# Fitting a nanobody to an anti-sigma factor antagonist

The target, an anti-sigma factor antagonist from unclassified Acidobacteriota, presents helices and loops where greasy side chains lie among polar and charged ones. A nanobody must cover the former without stripping the latter of water and leaving them unpartnered. All structures and outcomes here are model predictions, not experimental results.

Target sequence: MSLDIKSREERGVTVVVPRGRLTLDYGSRLHDEVKRVVEGGARRVLIDLSAVDYVDSHGLGQMVACQTTLRRHEGQLRFAGLNEKVHRLMEMTSIPRILQFDSDLPTGLSKLAGTA

Starting nanobody: QVQLQESGGGLEQPGGSLRLSCATSGVTGTIFLMGWYRQAPGKQRELVATFLGEGTAYYADFVEGRFTISRDNAKNTVYLQMNGLRPEDTAVYYCHAIEEPPETGELYQYWGQGTQVTVSS

Predicted structure:
């Protein structure tokens, strides 16, 4: 299996860590995990992309769906560990406010934990 | 080579409606994003609405539920239904797409030529 997703709590933030490939082949696993933690009460979520090595259009759609889920619950979502392809996609589109990215996990975590 | 052709712009009264169309041709790979931007004179181009990935629609906050993006895959066409038009919506509206051709890590950005939407004040 080339997609594994684990979640943990750190400083009041739920950190979701997908590993592998975010593609059509793995369905909506990322969005499903985010829904699960939000149903469990999470309102500050950080998705660490540092172990994601490929994203197709379906994977991008899941990332946006995660944003929508958090907005509906008046929560916050940030992404950290931006891979090169997703970074180029965001630069090309000039849509920096659709998804909020940080250069690394510590930066994203501090921003979310600091908003108490 | 992806080509985008917009149509449907024009002059409207405040509160009126327009439907923009964007015909797509030349796609050889996967479309990552497809949607609409606008640019008013002297302003930066800004996102209006886009499909992100396979079916999630995203709308800029200023849309405020007035516009709906849709598509007809059989006709390779994306639409923007614009209702409740305001003078502030006056701009050139551009169809936009990002394609990943097969077996590459490269992403290519494409724009249409634009269609003028004018809402009288």
């Amino acid at each position: 299996m080339s997609l594994d997703i684990k979640s943990r709590e750190e400083r009041g933030v739920t950190v979701v860590v997908p590993r592998g490939r975010l593609t059509l082949d793995y369905g909506s696993r990322l969005h499903d995990e985010v829904k699960r933690v939000v149903e469990g009460g999470a309102r500050r979520v950080l998705i660490d992309l540092s172990a994601v090595d490929y994203v197709d259009s379906h994977g991008l759609g899941q990332m946006v769906a995660c944003q929508t889920t958090l907005r509906r619950h008046e929560g916050q979502l940030r992404f950290a560990g931006l891979n090169e392809k997703v970074h180029r996609l965001m630069e090309m589109t000039s849509i920096p406010r659709i998804l909020q990215f940080d250069s690394d996990l510590p930066t994203g975590l501090s921003k979310l934990a600091g908003t108490a | 080579q992806v080509q985008l052709q917009e149509s449907g712009g024009g002059l409207e009264q405040p509160g009126g409606s327009l439907r923009l169309s964007c015909a797509t041709s030349g796609v050889t790979g996967t479309i990552f994003l497809m949607g609409w931007y606008r640019q008013a004179p002297g302003k930066q181009r800004e996102l209006v609405a886009t499909f992100l990935g396979e079916g999630t629609a995203y709308y800029a906050d200023f849309v405020e539920g007035r516009f709906t993006i849709s598509r007809d895959n059989a006709k390779n066409t994306v639409y923007l239904q614009m209702n409740g038009l305001r003078p502030e919506d006056t701009a050139v509206y551009y169809c936009h797409a990002i394609e990943e051709p097969p077996e590459t890590g490269e992403l290519y950005q494409y724009w249409g030529q634009g269609t003028q939407v004018t809402v009288s004040s």

Numbering runs sequentially along each chain, without an antibody scheme. Target residues are always marked as such, and all others belong to the binder. Each mutant is built on the running best, initially the starting nanobody.

## The CDR1 and CDR3 contacts

In our computational screen, T30Y with L107G is predicted to weaken binding greatly. T30 only grazes target S57, whereas L107 rests against target K85, L89 and M92. Glycine removes that side chain and loosens the loop, a plausible cost, but the mutant has no reliable pose and the tyrosine may share the blame.

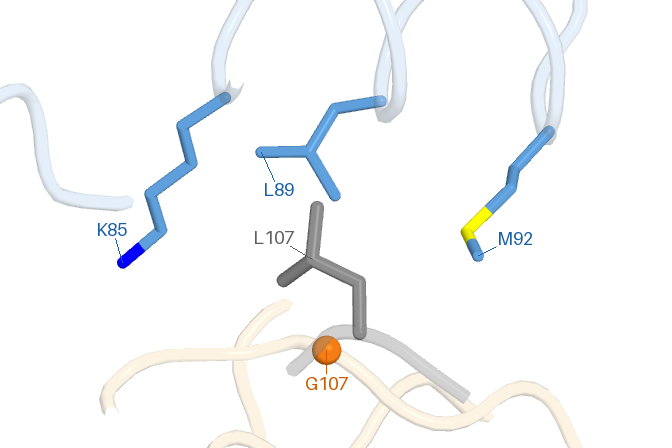
L107G beside target K85, L89 and M92, with the old side chain gray, the new orange and target residues blue, as in all close-ups. Throughout, dashed lines are the polar contacts of just the one model drawn; the text goes by what most predictions agree on, which may be fewer bonds.

The predicted affinity conferred by F32L with I98Y falls far below that of the running best. F32 spreads across target D56, S57, L60, K85 and L89, while I98 meets target M92 and T93. One side chain shrinks and the other grows, and without a dependable pose their effects cannot be separated.

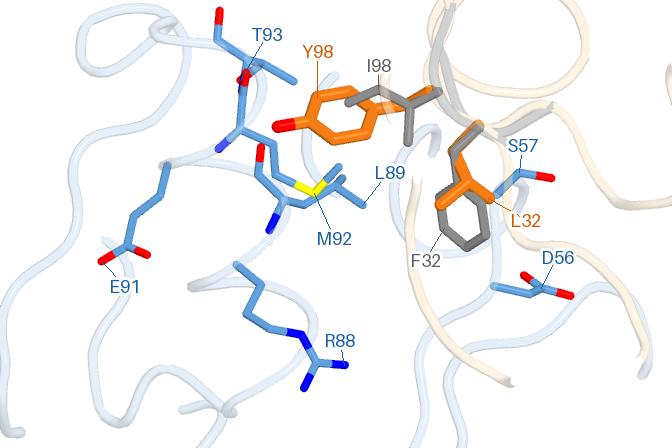
F32L and I98Y laid onto the earlier pose, near target D56, S57, L89, M92 and T93.

With L33E and Q109M in place, the binder is expected to hold the target more tightly. L33 lay against target L60, L89 and T93. Glutamate keeps the last of these contacts and hydrogen-bonds to both backbone and side chain of target S94, which may repay the cost of bringing in a charge. M109 retains glutamine's contact with target M92, now with a matching nonpolar chain. Although Y37 loses its bond to the backbone of target T93, both swaps are carried forward.

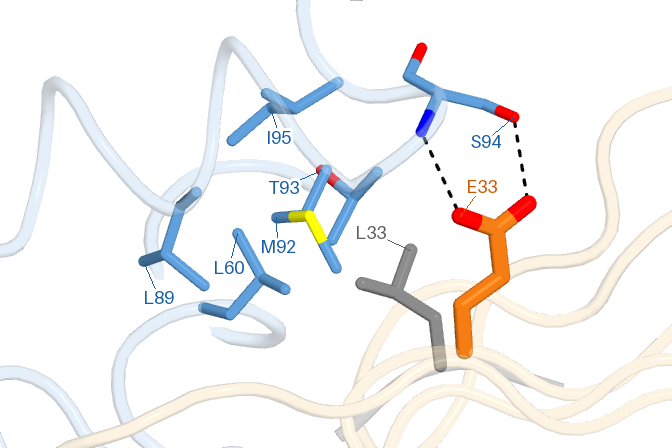
L33E among target L60, L89, T93 and S94.

Relative to the running best, I98F makes a much poorer predicted binder. Isoleucine fits against target M92 and T93, but phenylalanine yields no credible pose. This swap comes alone, so it suggests that the position lacks room for a ring.

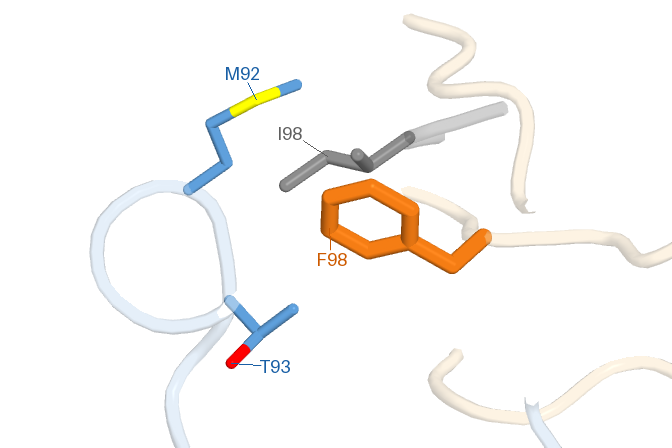
I98F beside target M92 and T93.

## CDR2 and the helical face

L52F leaves the binder far stronger in the prediction. In the running best, leucine contacts target L60, T93, I95 and I98. Phenylalanine trades target T93 for target V64 and S94, and its broad ring probably fills this largely hydrophobic patch more completely. Y37 also gains a hydrogen bond to target R97, and T56 one to the backbone of target G61. This mutant becomes the running best.

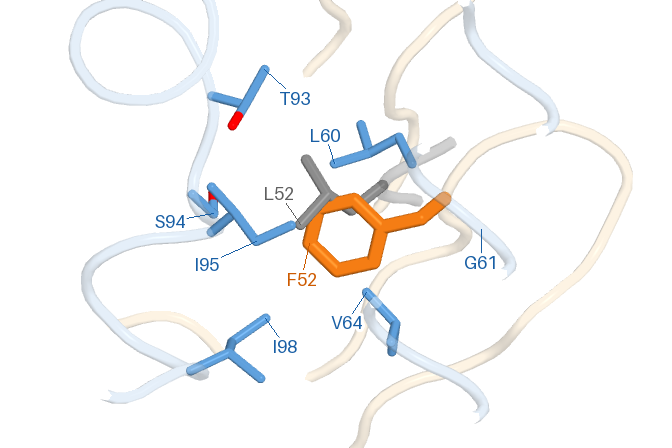
L52F amid target L60, V64, S94, I95 and I98.

G53E with T56I is predicted to leave binding about unchanged. G53 brushed target S57, and glutamate finds no lasting partner. Isoleucine gives up threonine's hydrogen bond to target G61 and lies against target V64 and A65. The pose shifts, perhaps balancing gains against losses, and neither swap is kept.

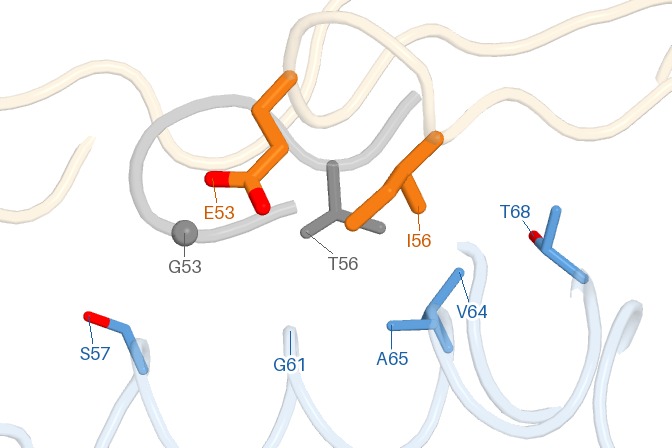
T56I and G53E near target S57, G61, V64 and A65.

The computed affinity of the Y58L and I98Q mutant trails that of the running best by a wide margin. Y58 had covered target I98, while the binder's own I98 touched target M92 and T93. Losing a ring or placing an amide against methionine could each hurt, but no trustworthy pose emerges to tell us.

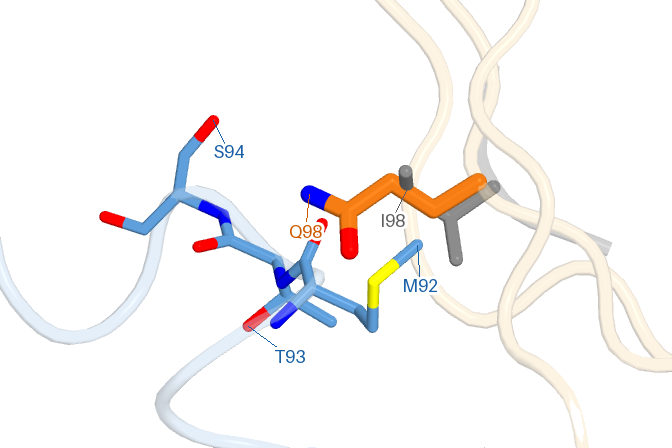
I98Q laid onto the earlier pose, beside target M92, T93 and S94.

## Positions 32 and 52 and their surroundings

Once F32S and E100D are introduced, the binder is modelled as binding much more loosely. Of phenylalanine's contacts with target D56, S57, L60 and L89, serine keeps only target S57. Aspartate, one carbon shorter than glutamate, loses the hydrogen bond to target Y54. Both swaps seem to sacrifice reach.

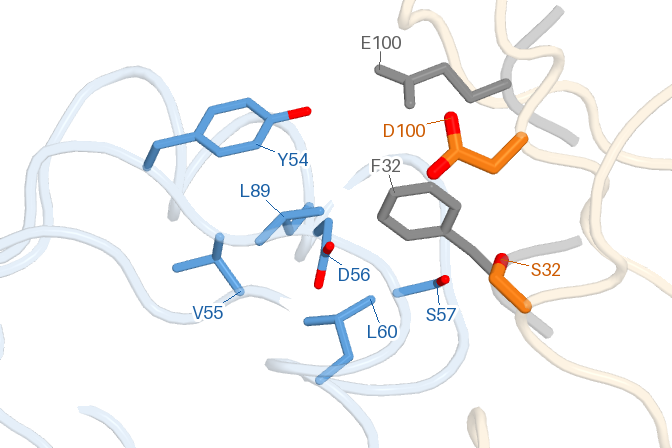
F32S and E100D near target Y54, D56, S57, L60 and L89.

Compared with the running best, F52L with Y108H gives a far poorer binder in the model. Leucine retains only target V64 and I98 from the ring's patch, while position 108 skims target M92 with either residue. The salt bridge from E106 to target R88 also disappears. Given the earlier result for L52F, the reversal is the likelier cause.

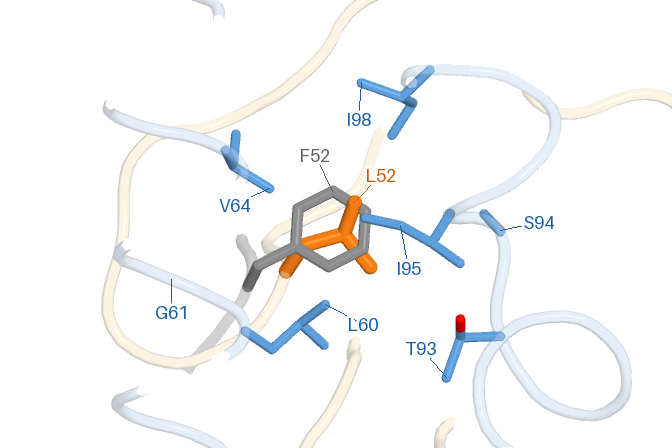
F52L facing target L60, V64, I95 and I98.

F32Y with F52L leaves a much weaker predicted binder. Tyrosine gains a hydrogen bond to target K85 but loses target L60. Leucine reaches much of the hydrophobic patch this time, yet the bonds from Y37 to target R97 and from T56 to target G61 vanish. The new polar contact apparently cannot offset these losses.

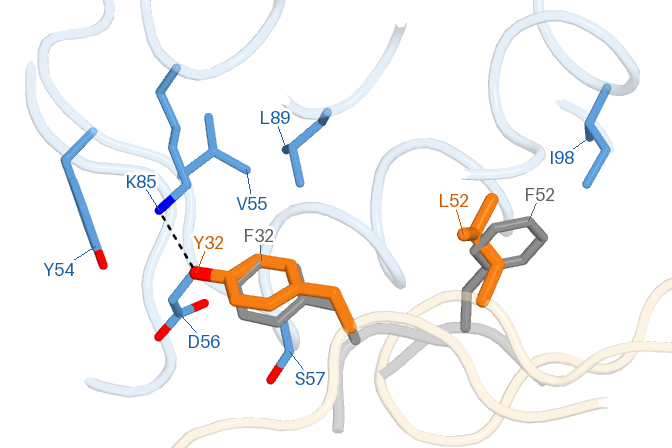
F32Y and F52L with target D56, S57, K85, L89 and I98.

In the screen, F32L with Y58L is predicted to weaken binding sharply. The swaps remove the rings covering target L60 and L89 on one side and target I98 on the other. Leucine is greasy too, so size or shape may matter, though the pose is too uncertain to say.

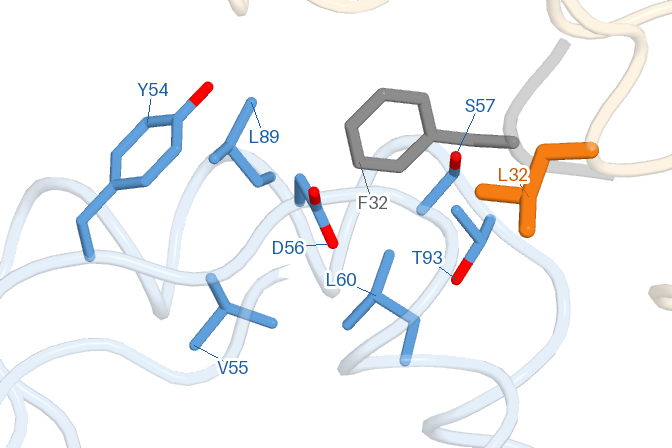
F32L near target D56, S57, L60 and L89.

## The CDR3 loop and neighbouring contacts

The expected affinity with G105Q and L107D is far below that of the running best. The backbone of G105 hydrogen-bonded to target R88, and L107 covered target L89 and M92. Neither replacement keeps a stable contact. Aspartate is ill suited to that nonpolar surface, and glutamine may restrict a loop shape that glycine allows.

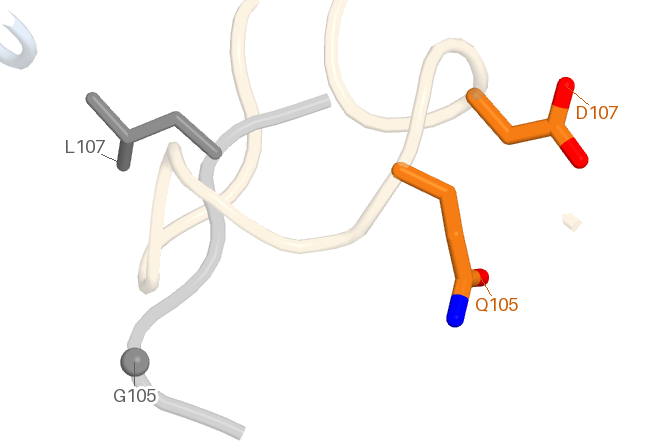
L107D and G105Q, with the old binder laid onto the new pose and no target residue close enough to draw.

With F52I and E106G installed, the binder is predicted to bind more loosely. Isoleucine keeps the ring's hydrophobic partners but loses target S94, while glycine abolishes the salt bridge to target R88. The decline is smaller than in the F52L mutants, but the differing companion swaps prevent a clean comparison.

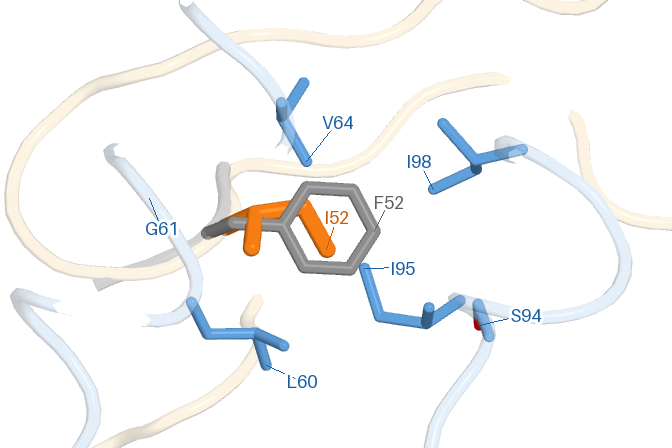
F52I against target L60, V64, I95 and I98.

## Between the loops

Relative to the running best, E33L with I98V makes a much worse binder by prediction. Both new side chains settle on target L89. Position 33 thereby loses its hydrogen bonds to target S94, and position 98 leaves target M92 and T93. Y37 also loses its bonds to target S94 and R97, so disruption of this polar network is a reasonable explanation.

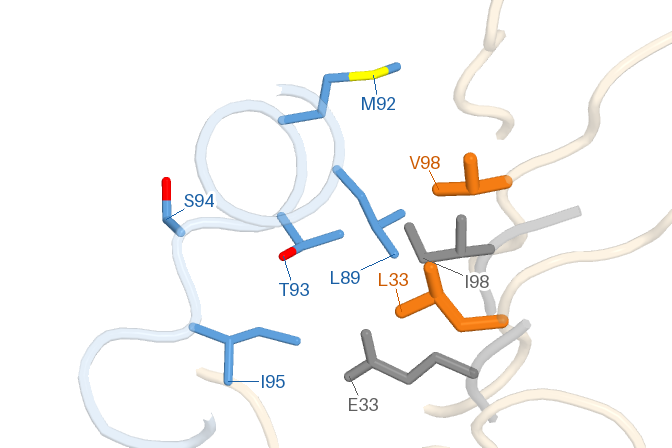
E33L and I98V near target L89, M92, T93 and S94.

F32L with F52M leaves the binder considerably weaker in the model. Leucine keeps target S57 and L60 but lets go of target D56 and L89. Methionine trades target I98 for target T93. Flexible chains may cover these surfaces less well than rigid rings do.

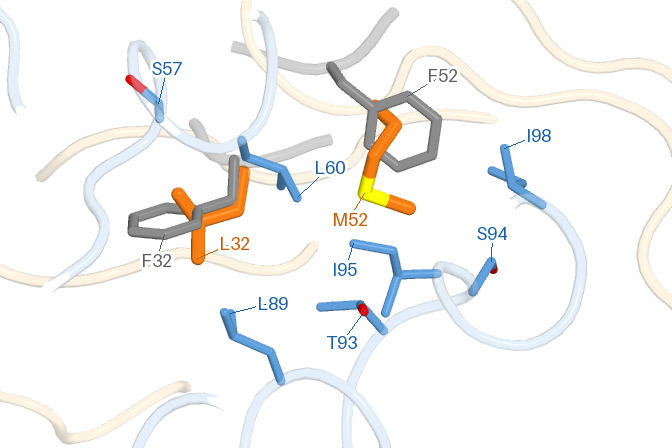
F52M and F32L among target S57, L60, L89, I95 and I98.

T56V with I98A is predicted to strengthen binding. Valine replaces threonine's hydroxyl with a methyl, surrendering the hydrogen bond but resting against target G61, V64 and A65. Alanine only skims target M92 and T93, and E106 loses its salt bridge to target R88. Better nonpolar matching at 56 or less crowding at 98 could explain the gain, though neither is isolated. Both swaps are kept.

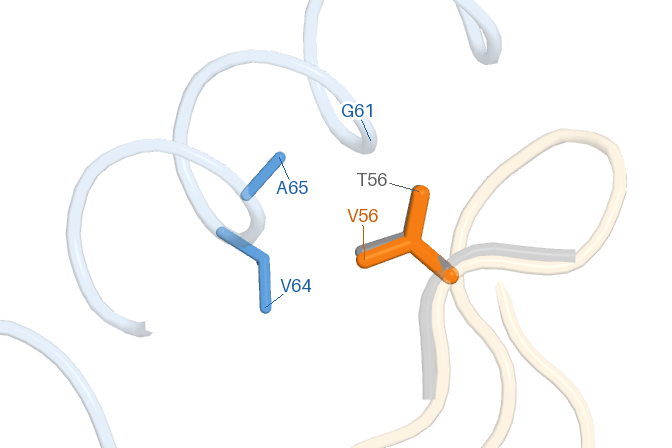
T56V beside target G61, V64 and A65.

## What the target wants

This last mutant is the overall best. It carries L33E, L52F, T56V, I98A and Q109M, has a confidently modelled interface, and is predicted to bind far better than the starting nanobody.

Final nanobody: QVQLQESGGGLEQPGGSLRLSCATSGVTGTIFEMGWYRQAPGKQRELVATFFGEGVAYYADFVEGRFTISRDNAKNTVYLQMNGLRPEDTAVYYCHAAEEPPETGELYMYWGQGTQVTVSS

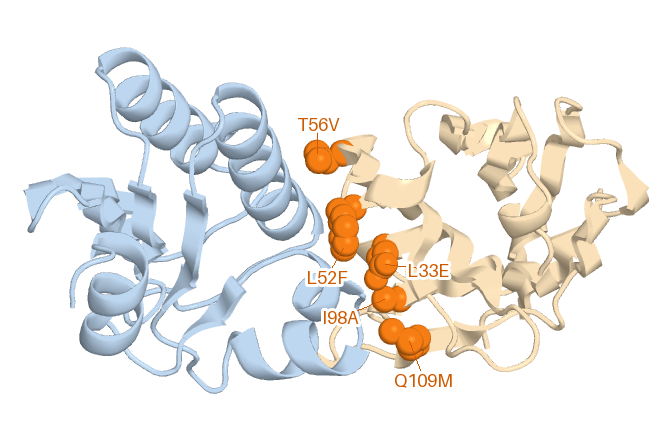
The final complex, with the target pale blue, the binder pale orange and side chains differing from the start as orange spheres.

The predictions most clearly favor phenylalanine at 52, over target L60, V64, I95 and I98. With less certainty, since these swaps came in pairs, they favor keeping F32 over target L60 and L89, and Y58 over target I98. Nonpolar L107 and M109 suit target M92, and compact V56 suits target V64 and A65.

The favored polar groups have definite partners: E33 and Y37 at target S94, Y37 at target R97, and E100 at target Y54. Position 98 appears to suit a small side chain. The predictions argue against a ring there, against smaller side chains at 32 and 52, and against glycine or a negative charge at 107.